A tyrosine flanked by glutamates is the landmark of this site on a MarR family transcriptional regulator, with several prolines and an arginine-bearing loop close by. The binder is a 91-residue helical minibinder that meets this surface mostly through helix 4. All structures and binding outcomes here are inferred by computation, and none has been measured.

Target sequence: MKPQDIVVLAKLIVTGDEDYTQMVLSETLHLSQSEISNSLARSVYSGLLINNGKQVNRQPFFDFIQFGLRVVFPQKPGPIVRGIPTAHSAPPLVDSILGASTYVWPYAKGRARGESIAPLYPTVPKATLLNGEFYEMLALIDAVRVGRNREKNLALEHLEKRIL

Starting binder sequence: SEIKRLQEEAKSKDLKKRYKALVKLAELEQKIAKNNNQKDELEELEKILKNVKKTGSKDKEKLNEALSALNIAYGTLKGAIAESKKEKEKQ

Co-folded model of the target and the binder:
């Protein structure tokens, strides 16, 4: 598994499993068609994609986010930079989490300032500008990856409804 | 309360319902944030709200792009307000 595999699987859930083409995934995620093909093949091999690569295996994907994501792809907050809010600093959690420091994906054109969180893949901030549902999904996943117990648990409540 | 209701609607699977709720939440937050010295963030949110209202619900891709811009501006403003409150408490 590579970190972009999580990004691809999240995109499939948001857009509907059966409505994708590899070209559309490549364009919207800013990954080469070769990398999209390799990512899908890895997820078919691991059982995260089923039905001939047309359907996300939602329960195992959610279980990986809940139990595996933080230890396989860890991230600690870095220096204050400009970027796009992520994790608890983005909707939907931003209304529920009070008093926490702002976390951002570094992004030169971003207007928010906060502690830097390296995205799961470098193209994530740009890809989320195209789709607000995708932005929310990846921010929730980041809240599980980098958040404290309260942020993580609230994010998992939202992700359960969106993934399962 | 109206804010709580809108926050629940902003979580809807119905994209148009989420969009409408977030527009209203952002408008309410502008009124609340006036006195918190977040001029740059408020100006950006106003710009985004104007563009979003012109776009309407014409197609799903444009609505999702507008939702992304609004989500980012809203999160940015909320973060700036929270940081301002922390600075006042330290003084």
């Amino acid at each position: 598994m590579k970190p972009q595999d999580i990004v691809v699987l999240a995109k499939l859930i948001v857009t509907g499993d059966e409505d994708y083409t590899q070209m559309v995934l490549s364009e919207t995620l800013h990954l080469s068609q070769s990398e999209i093909s390799n990512s899908l093949a890895r997820s078919v091999y691991s059982g995260l994609l089923i039905n001939n690569g047309k359907q996300v295996n939602r329960q195992p994907f959610f279980d990986f986010i809940q139990f595996g994501l933080r230890v396989v792809f860890p991230q600690k907050p870095g220096p204050i930079v400009r970027g796009i809010p992520t994790a608890h600093s983005a909707p939907p959690l931003v209304d529920s989490i009070l008093g926490a420091s702002t976390y951002v994906w570094p992004y030169a054109k971003g207007r928010a300032r906060g502690e830097s969180i390296a995205p799961l893949y470098p193209t994530v901030p740009k890809a989320t500008l195209l789709n607000g549902e995708f932005y929310e999904m990846l921010a929730l996943i980041d809240a599980v990856r980098v958040g404290r117990n309260r942020e993580k648990n609230l994010a998992l409540e939202h992700l359960e409804k969106r993934i399962l | 309360s109206e804010i709580k209701r809108l926050q629940e609607e902003a979580k809807s699977k119905d994209l148009k319902k989420r969009y409408k709720a977030l527009v209203k939440l952002a408008e309410l937050e502008q009124k609340i944030a006036k006195n918190n010295n977040q001029k740059d963030e408020l100006e950006e949110l106003e710009k985004i709200l104007k563009n979003v209202k012109k776009t309407g619900s014409k197609d799903k891709e444009k609505l999702n792009e507008a939702l992304s811009a609004l989500n980012i501006a809203y999160g940015t403003l909320k973060g700036a307000i929270a940081e301002s409150k922390k600075e006042k408490e330290k003084q």

## Design 1: N71D

Binder Asn71, on helix 4, rests against target Pro91 and Tyr135 and hydrogen-bonds to Glu136. The predicted outcome for N71D is a large loss of affinity. No reliable pose emerges. Aspartate probably fails because it replaces a hydrogen-bond donor with a negative charge beside Glu136. The starting design remains the parent.

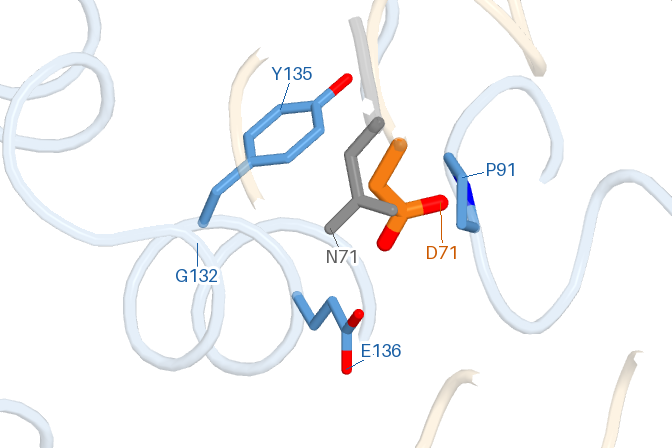
N71D laid onto the parent's pose near target Pro91, Tyr135 and Glu136, with the old side chain gray, the new one orange and target residues blue. Each close-up shows one of several predicted models, with close polar atoms joined by dashes; the text counts only contacts that most of the models share.

## Design 2: E41Y

Binder Glu41, on helix 3, has no consistent contact with the target. Relative to the parent, E41Y is predicted to be highly detrimental to binding, and it is dropped. The variant cannot be placed with confidence, and the parent's contacts do not explain why.

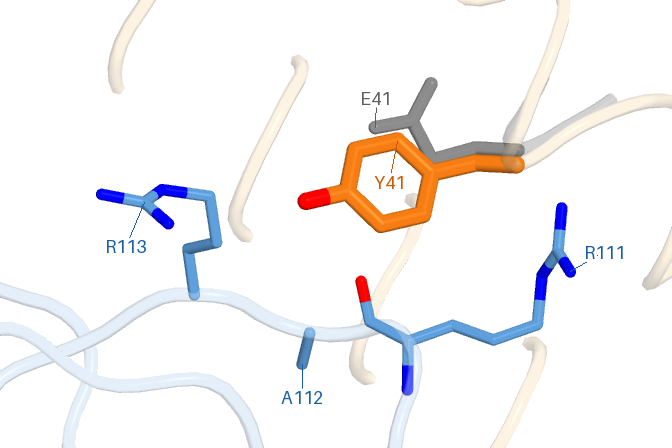
E41Y laid onto the parent's pose, with target Arg111, Ala112 and Arg113.

## Design 3: N36Y, N64Q, N71Q

Binder Asn36 is a loop residue without a steady partner. On helix 4, Asn64 engages target Asn131 through Glu133, while Asn71 meets Pro91, Tyr135 and Glu136. In the model, these mutations appear to impair binding severely and are set aside. No dependable pose results. A longer side chain may fit poorly at position 71, but no single mutation can be blamed.

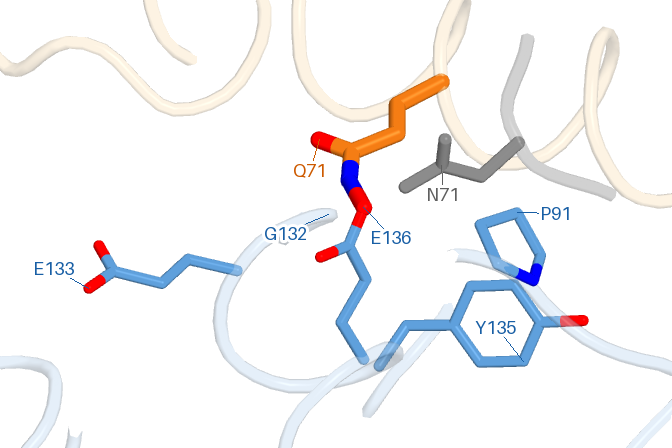
N71Q with target Pro91, Tyr135 and Glu136.

## Design 4: N64Q

Binder Asn64 touches target Asn131, hydrogen-bonds to the side chain and backbone of Glu133, and shares a backbone-to-backbone bond with Gly132. The N64Q variant is predicted to bind more tightly and becomes the parent. Gln64 keeps those contacts and adds a bond to the Gly132 backbone, while binder Asn71 settles against target Glu136. The longer amide may reach the backbone more easily. This also points to N36Y, N71Q or the combination as the trouble in design 3.

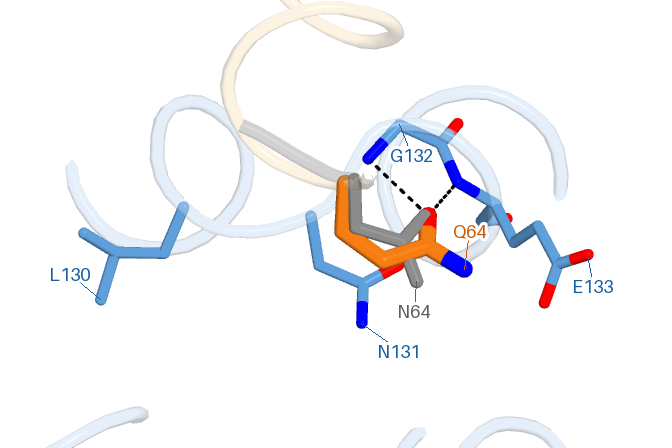
N64Q with target Asn131, Gly132 and Glu133.

## Design 5: N71E

Binder Asn71 now lies against target Pro91, Tyr135 and Glu136, still hydrogen-bonded to the last. For N71E the prediction is a large loss of affinity, so Asn71 stays. The model finds no convincing pose. As with aspartate, repulsion from Glu136 is the likely cause, and the extra length offers no escape.

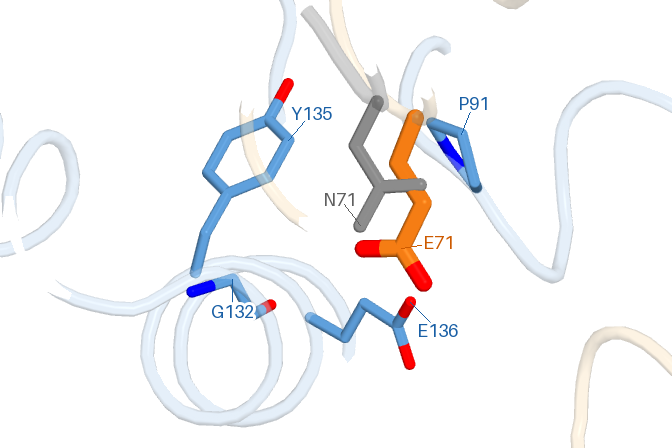
N71E laid onto the parent's pose, with target Pro91, Tyr135 and Glu136.

## Design 6: K11Q, G75A, K86R

Binder Lys11, on helix 1, leans on target His158. On helix 4, Gly75 only grazes target Pro85, Ser89, Pro91 and Val94, and Lys86 skims Gly99 and Ser101. Together the mutations are expected to benefit binding, and all three carry forward.

Gln11 touches target Pro92 and hydrogen-bonds to Arg162, Ala75 sits against Pro85 and Pro91, and Arg86 bonds to the Ala100 backbone. Each could help: glutamine removes a positive charge near an arginine, alanine fills a nonpolar gap and favors a helix, and arginine offers far-reaching donors. This design alone cannot divide the credit.

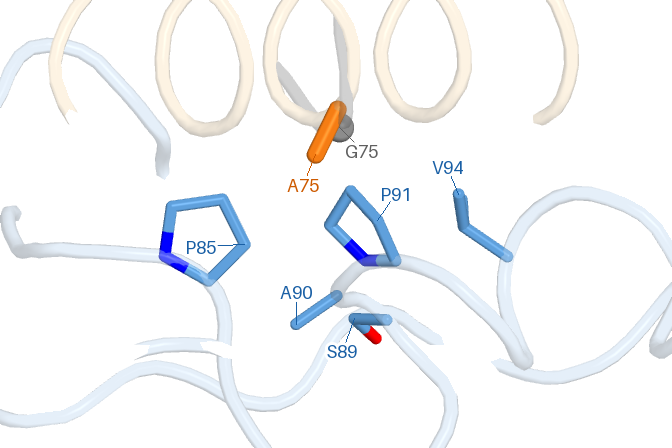
G75A with target Pro85, Ser89, Pro91 and Val94.

## Design 7: E44Y

Binder Glu44, on helix 3, lies against target Arg111 and forms a salt bridge with it. E44Y appears to improve modelled binding and joins the parent. Tyr44 keeps the contact without the salt bridge, and binder Leu67 eases off target Gly132. An aromatic ring can cover an arginine's flat, charged end, which may be worth more than an ion pair that competes with water.

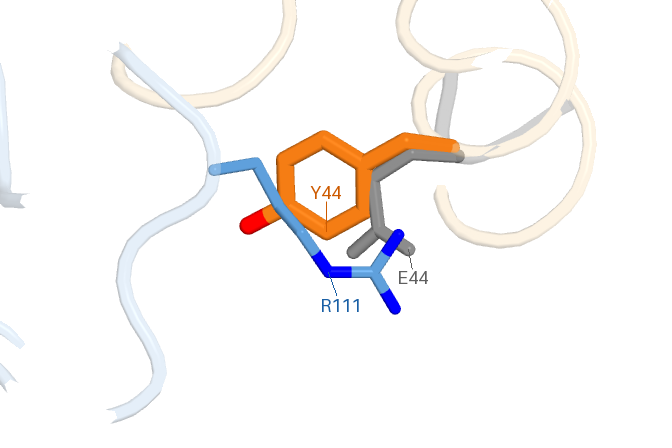
E44Y with target Arg111.

## Design 8: Y74H

Binder Tyr74, on helix 4, touches and hydrogen-bonds to target Asp95. The Y74H variant is computed to bind about as tightly as the parent, which is retained. His74 makes both contacts, suggesting that either polar ring serves. Elsewhere, binder Gln7 leaves Asp95, and binder Gln11 trades its partners in the current parent, target Pro92 and His158, for Glu133 and Glu136.

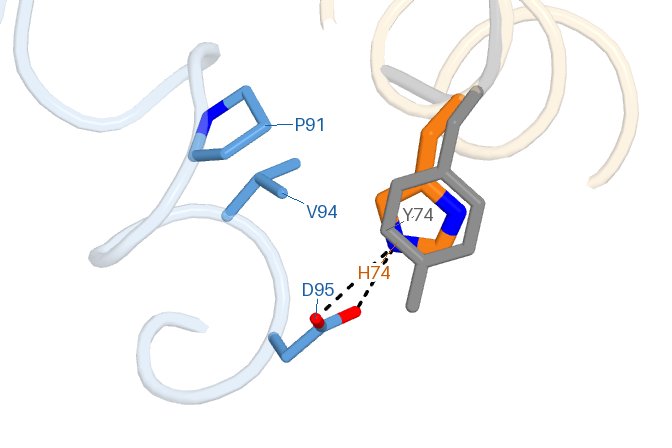
Y74H with target Pro91, Val94 and Asp95.

## Design 9: Q64N

Binder Gln64 touches target Asn131 and hydrogen-bonds to Gly132 and Glu133. The predicted outcome of reverting it is essentially no change in affinity, and Gln64 stays. Asn64 keeps only the Asn131 contact and the backbone-to-backbone bond with Gly132. Binder Lys13 replaces Arg18 as the salt-bridge partner of Glu133, which may compensate. Glutamine's earlier advantage seems to depend on the surrounding sequence.

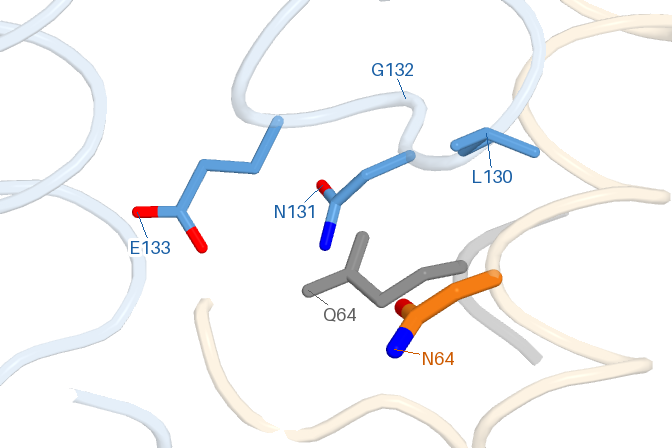
Q64N with target Asn131, Gly132 and Glu133.

## Design 10: N71S

This mutation shortens binder Asn71, which contacts target Pro91 and Tyr135 and bonds to Glu136. Relative to the parent, N71S is predicted to be neutral for binding and is not adopted. Ser71 still touches both rings but loses the hydrogen bond. That bond therefore looks dispensable, and the acidic replacements more likely suffer from their charge.

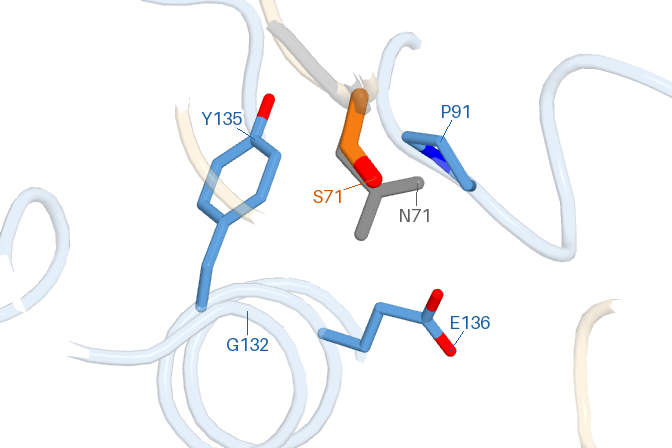
N71S with target Pro91, Tyr135 and Glu136.

## Design 11: E65Q, L67D, R86D

Along binder helix 4, Glu65 touches target Leu130, Leu67 brushes Gly132, and Arg86 lies over Gly99 while bonding to the Leu98 and Ala100 backbones. The combination appears to impair predicted binding severely and is discarded.

Gln65 keeps its contact, Asp67 grazes target Gly132 and Glu133, and Asp86 has no steady partner. Binder Leu15 and Arg18 also lose contacts with Glu133. Aspartate's side chain cannot donate to backbone carbonyls, and an acid near Glu133 invites repulsion, so either aspartate could contribute.

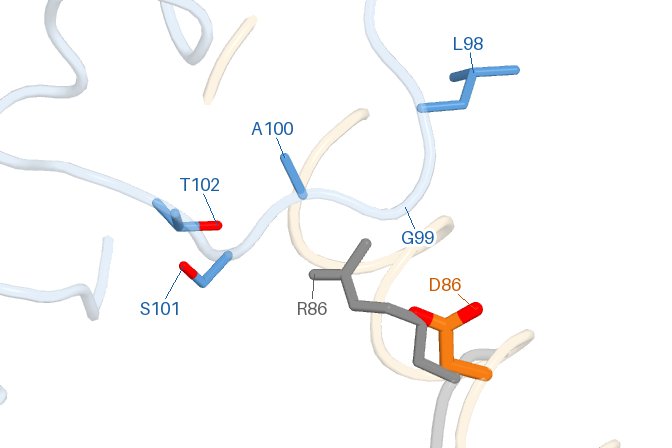
R86D with target Leu98, Gly99 and Ala100.

## Design 12: S68Q

Binder Ser68, on helix 4, hydrogen-bonds to the backbone of target Thr128 and touches Leu129. The modelled S68Q complex is about as tight as the parent's, so serine stays. Gln68 preserves both contacts and spreads onto target Asn131, Gly132 and Tyr135, while binder Gln11 and target Glu133 each change partners. Keeping the backbone bond may matter more than covering extra surface.

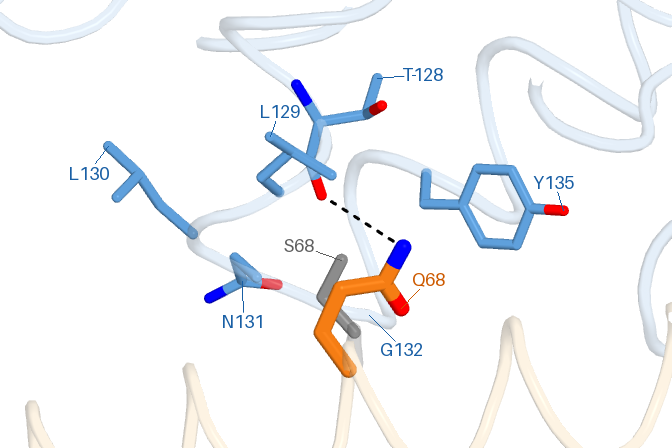
S68Q with target Thr128, Leu129, Asn131 and Tyr135.

## Design 13: L67S

Binder Leu67 makes only glancing contact with target Gly132. For L67S, the prediction is little change in affinity, and the parent stands. Ser67 is equally peripheral, which probably explains the tolerance, although binder Gln64 loses a bond to Gly132 and binder Lys13 again takes over the salt bridge to target Glu133.

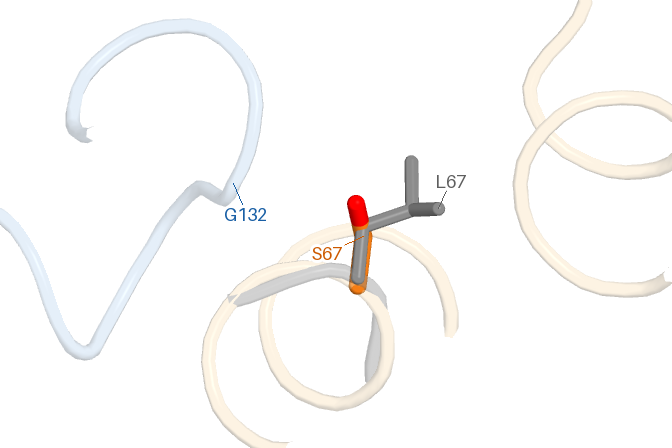
L67S with target Gly132.

## Design 14: S68G

This mutation removes the side chain of binder Ser68, the partner of target Thr128 and Leu129. S68G is expected to be detrimental to binding, and the parent is kept. Gly68 loses the hydrogen bond and the Leu129 contact, merely skimming the surface. Those losses, together with glycine's flexibility in a helix, plausibly account for the result.

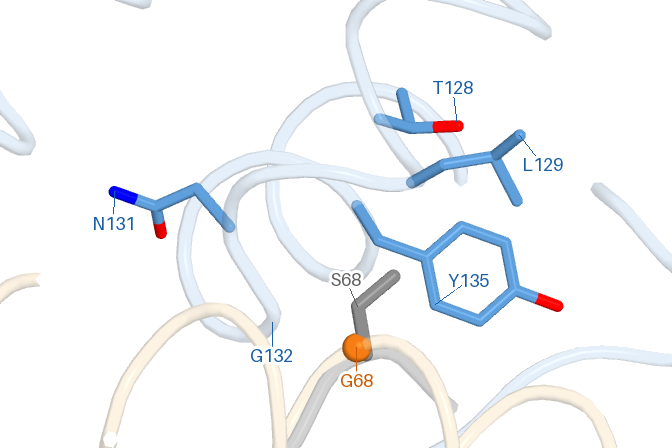
S68G with target Thr128, Leu129 and Gly132.

## Design 15: Q11K, N35S, S68A

Binder Gln11 touches target Pro92 and bonds to His158, loop residue Asn35 has no steady partner, and Ser68 engages target Thr128 and Leu129. These mutations appear to weaken computed binding greatly, and none is kept.

Lys11 touches Pro92 and His158 without the hydrogen bond, Ser35 stays unengaged, and Ala68 keeps Leu129 but loses the Thr128 bond. Binder Arg86 also loses its bond to target Leu98. The missing bonds and the restored charge near target Arg162 may add up, though their effects are not separated.

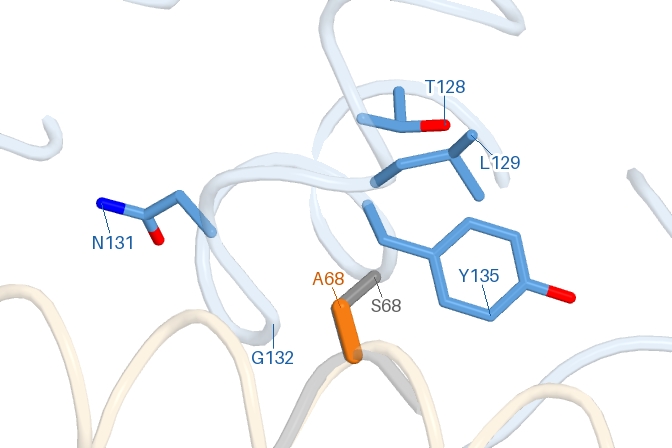
S68A with target Thr128, Leu129 and Tyr135.

## Design 16: A75G

Binder Ala75 nestles against target Pro85 and Pro91. The A75G variant is predicted to bind less tightly than the parent, so alanine stays. Gly75 scarcely reaches the prolines, although binder Tyr74 regains contact with target Val94. This reversion isolates one mutation from design 6 and supports a contribution from the methyl group, probably through both packing and helix stability.

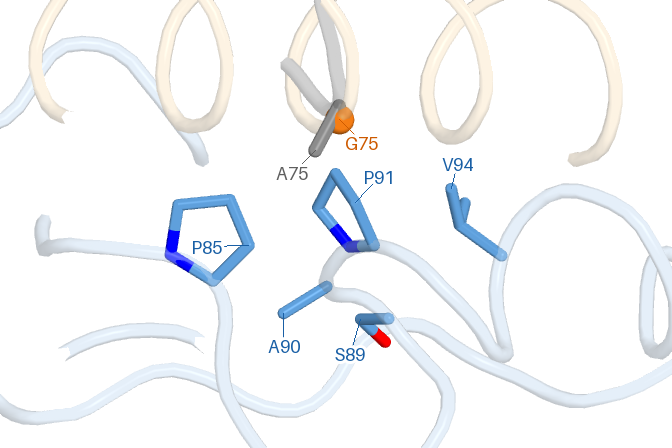
A75G with target Pro85, Pro91 and Val94.

## Design 17: S68Q, Y74R, R86W

All three original binder residues make hydrogen bonds: Ser68 to the backbone of target Thr128, Tyr74 to Asp95, and Arg86 to the backbones of Leu98 and Ala100. The predicted outcome is a loss of affinity, leaving the parent unchanged.

Gln68 touches target Leu129 and Leu130, Arg74 finds no steady partner despite Asp95's opposite charge, and Trp86 rests on Leu98. All those hydrogen bonds disappear. Since S68Q alone is neutral, the cost probably lies in the other mutations or in the combination.

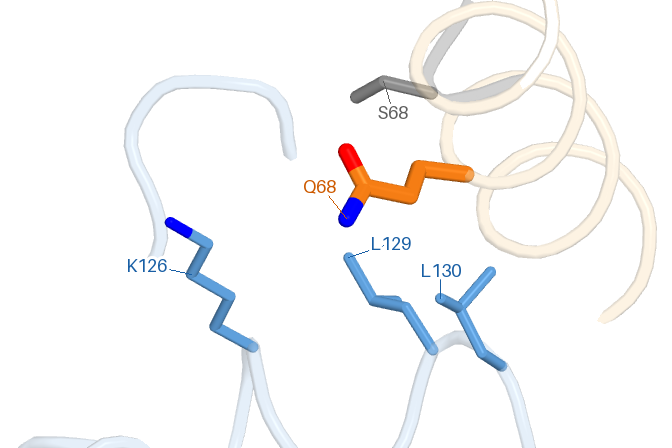
S68Q with the parent laid onto the new pose, showing target Lys126, Leu129 and Leu130.

## Design 18: T76M

Binder Thr76, on helix 4, fits against target Arg111 and Ala112. Relative to the parent, T76M is predicted to be highly detrimental to binding and is rejected. No trustworthy pose is found. Methionine may be too long for the space beside this loop, though there are no new contacts to confirm it.

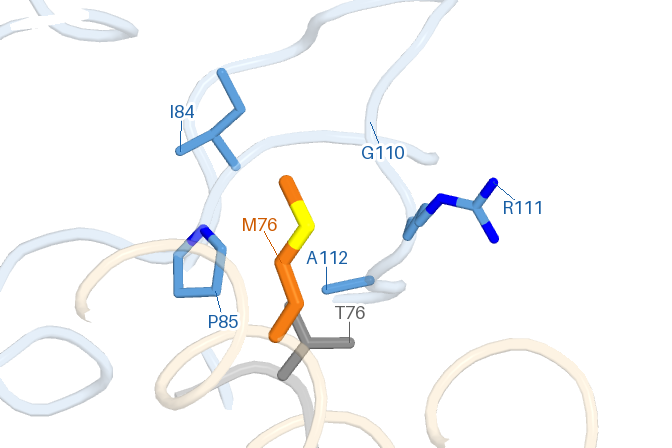
T76M with target Ile84, Pro85, Arg111 and Ala112.

## What the target favors

The best overall is design 7, which carries K11Q, E44Y, N64Q, G75A and K86R. It is predicted to bind far better than the starting design, with a confidently modelled interface.

Final binder sequence: SEIKRLQEEAQSKDLKKRYKALVKLAELEQKIAKNNNQKDELEYLEKILKNVKKTGSKDKEKLQEALSALNIAYATLKGAIAESKREKEKQ

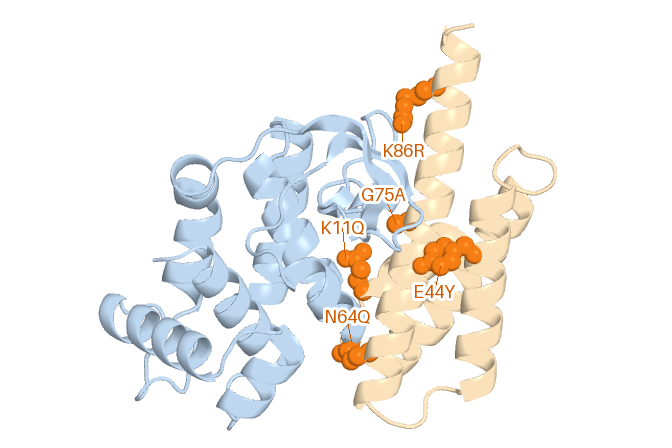
The final complex, with the target pale blue, the binder pale orange and side chains that differ from the start as orange spheres.

The predictions favor a helix 4 with compact side chains at its center. Binder position 75 prefers alanine against target Pro85 and Pro91, and position 76 prefers threonine to methionine. Position 71 takes a small, uncharged polar residue, asparagine or serine, beside target Tyr135 and Glu136. Position 68 does best with a donor for the target's Thr128 backbone, either serine or glutamine. Binder Ile72 contacts target Ile84 and Tyr135 but is untested.

Around this center, the predictions favor tyrosine at binder position 44 against target Arg111, an amide at 64 near target Gly132 and Glu133, and a hydrogen-bonding ring at 74 for target Asp95. Binder Gln11 and Arg86 are worth keeping, although their support comes only from combined mutations. Position 67 tolerates serine.

The predictions argue against acids at binder position 71, glycine at 68 or 75, and, less certainly, acids at 67 and 86. They also disfavor tyrosine at 41, a reminder that a position without steady target contacts is not necessarily free to change.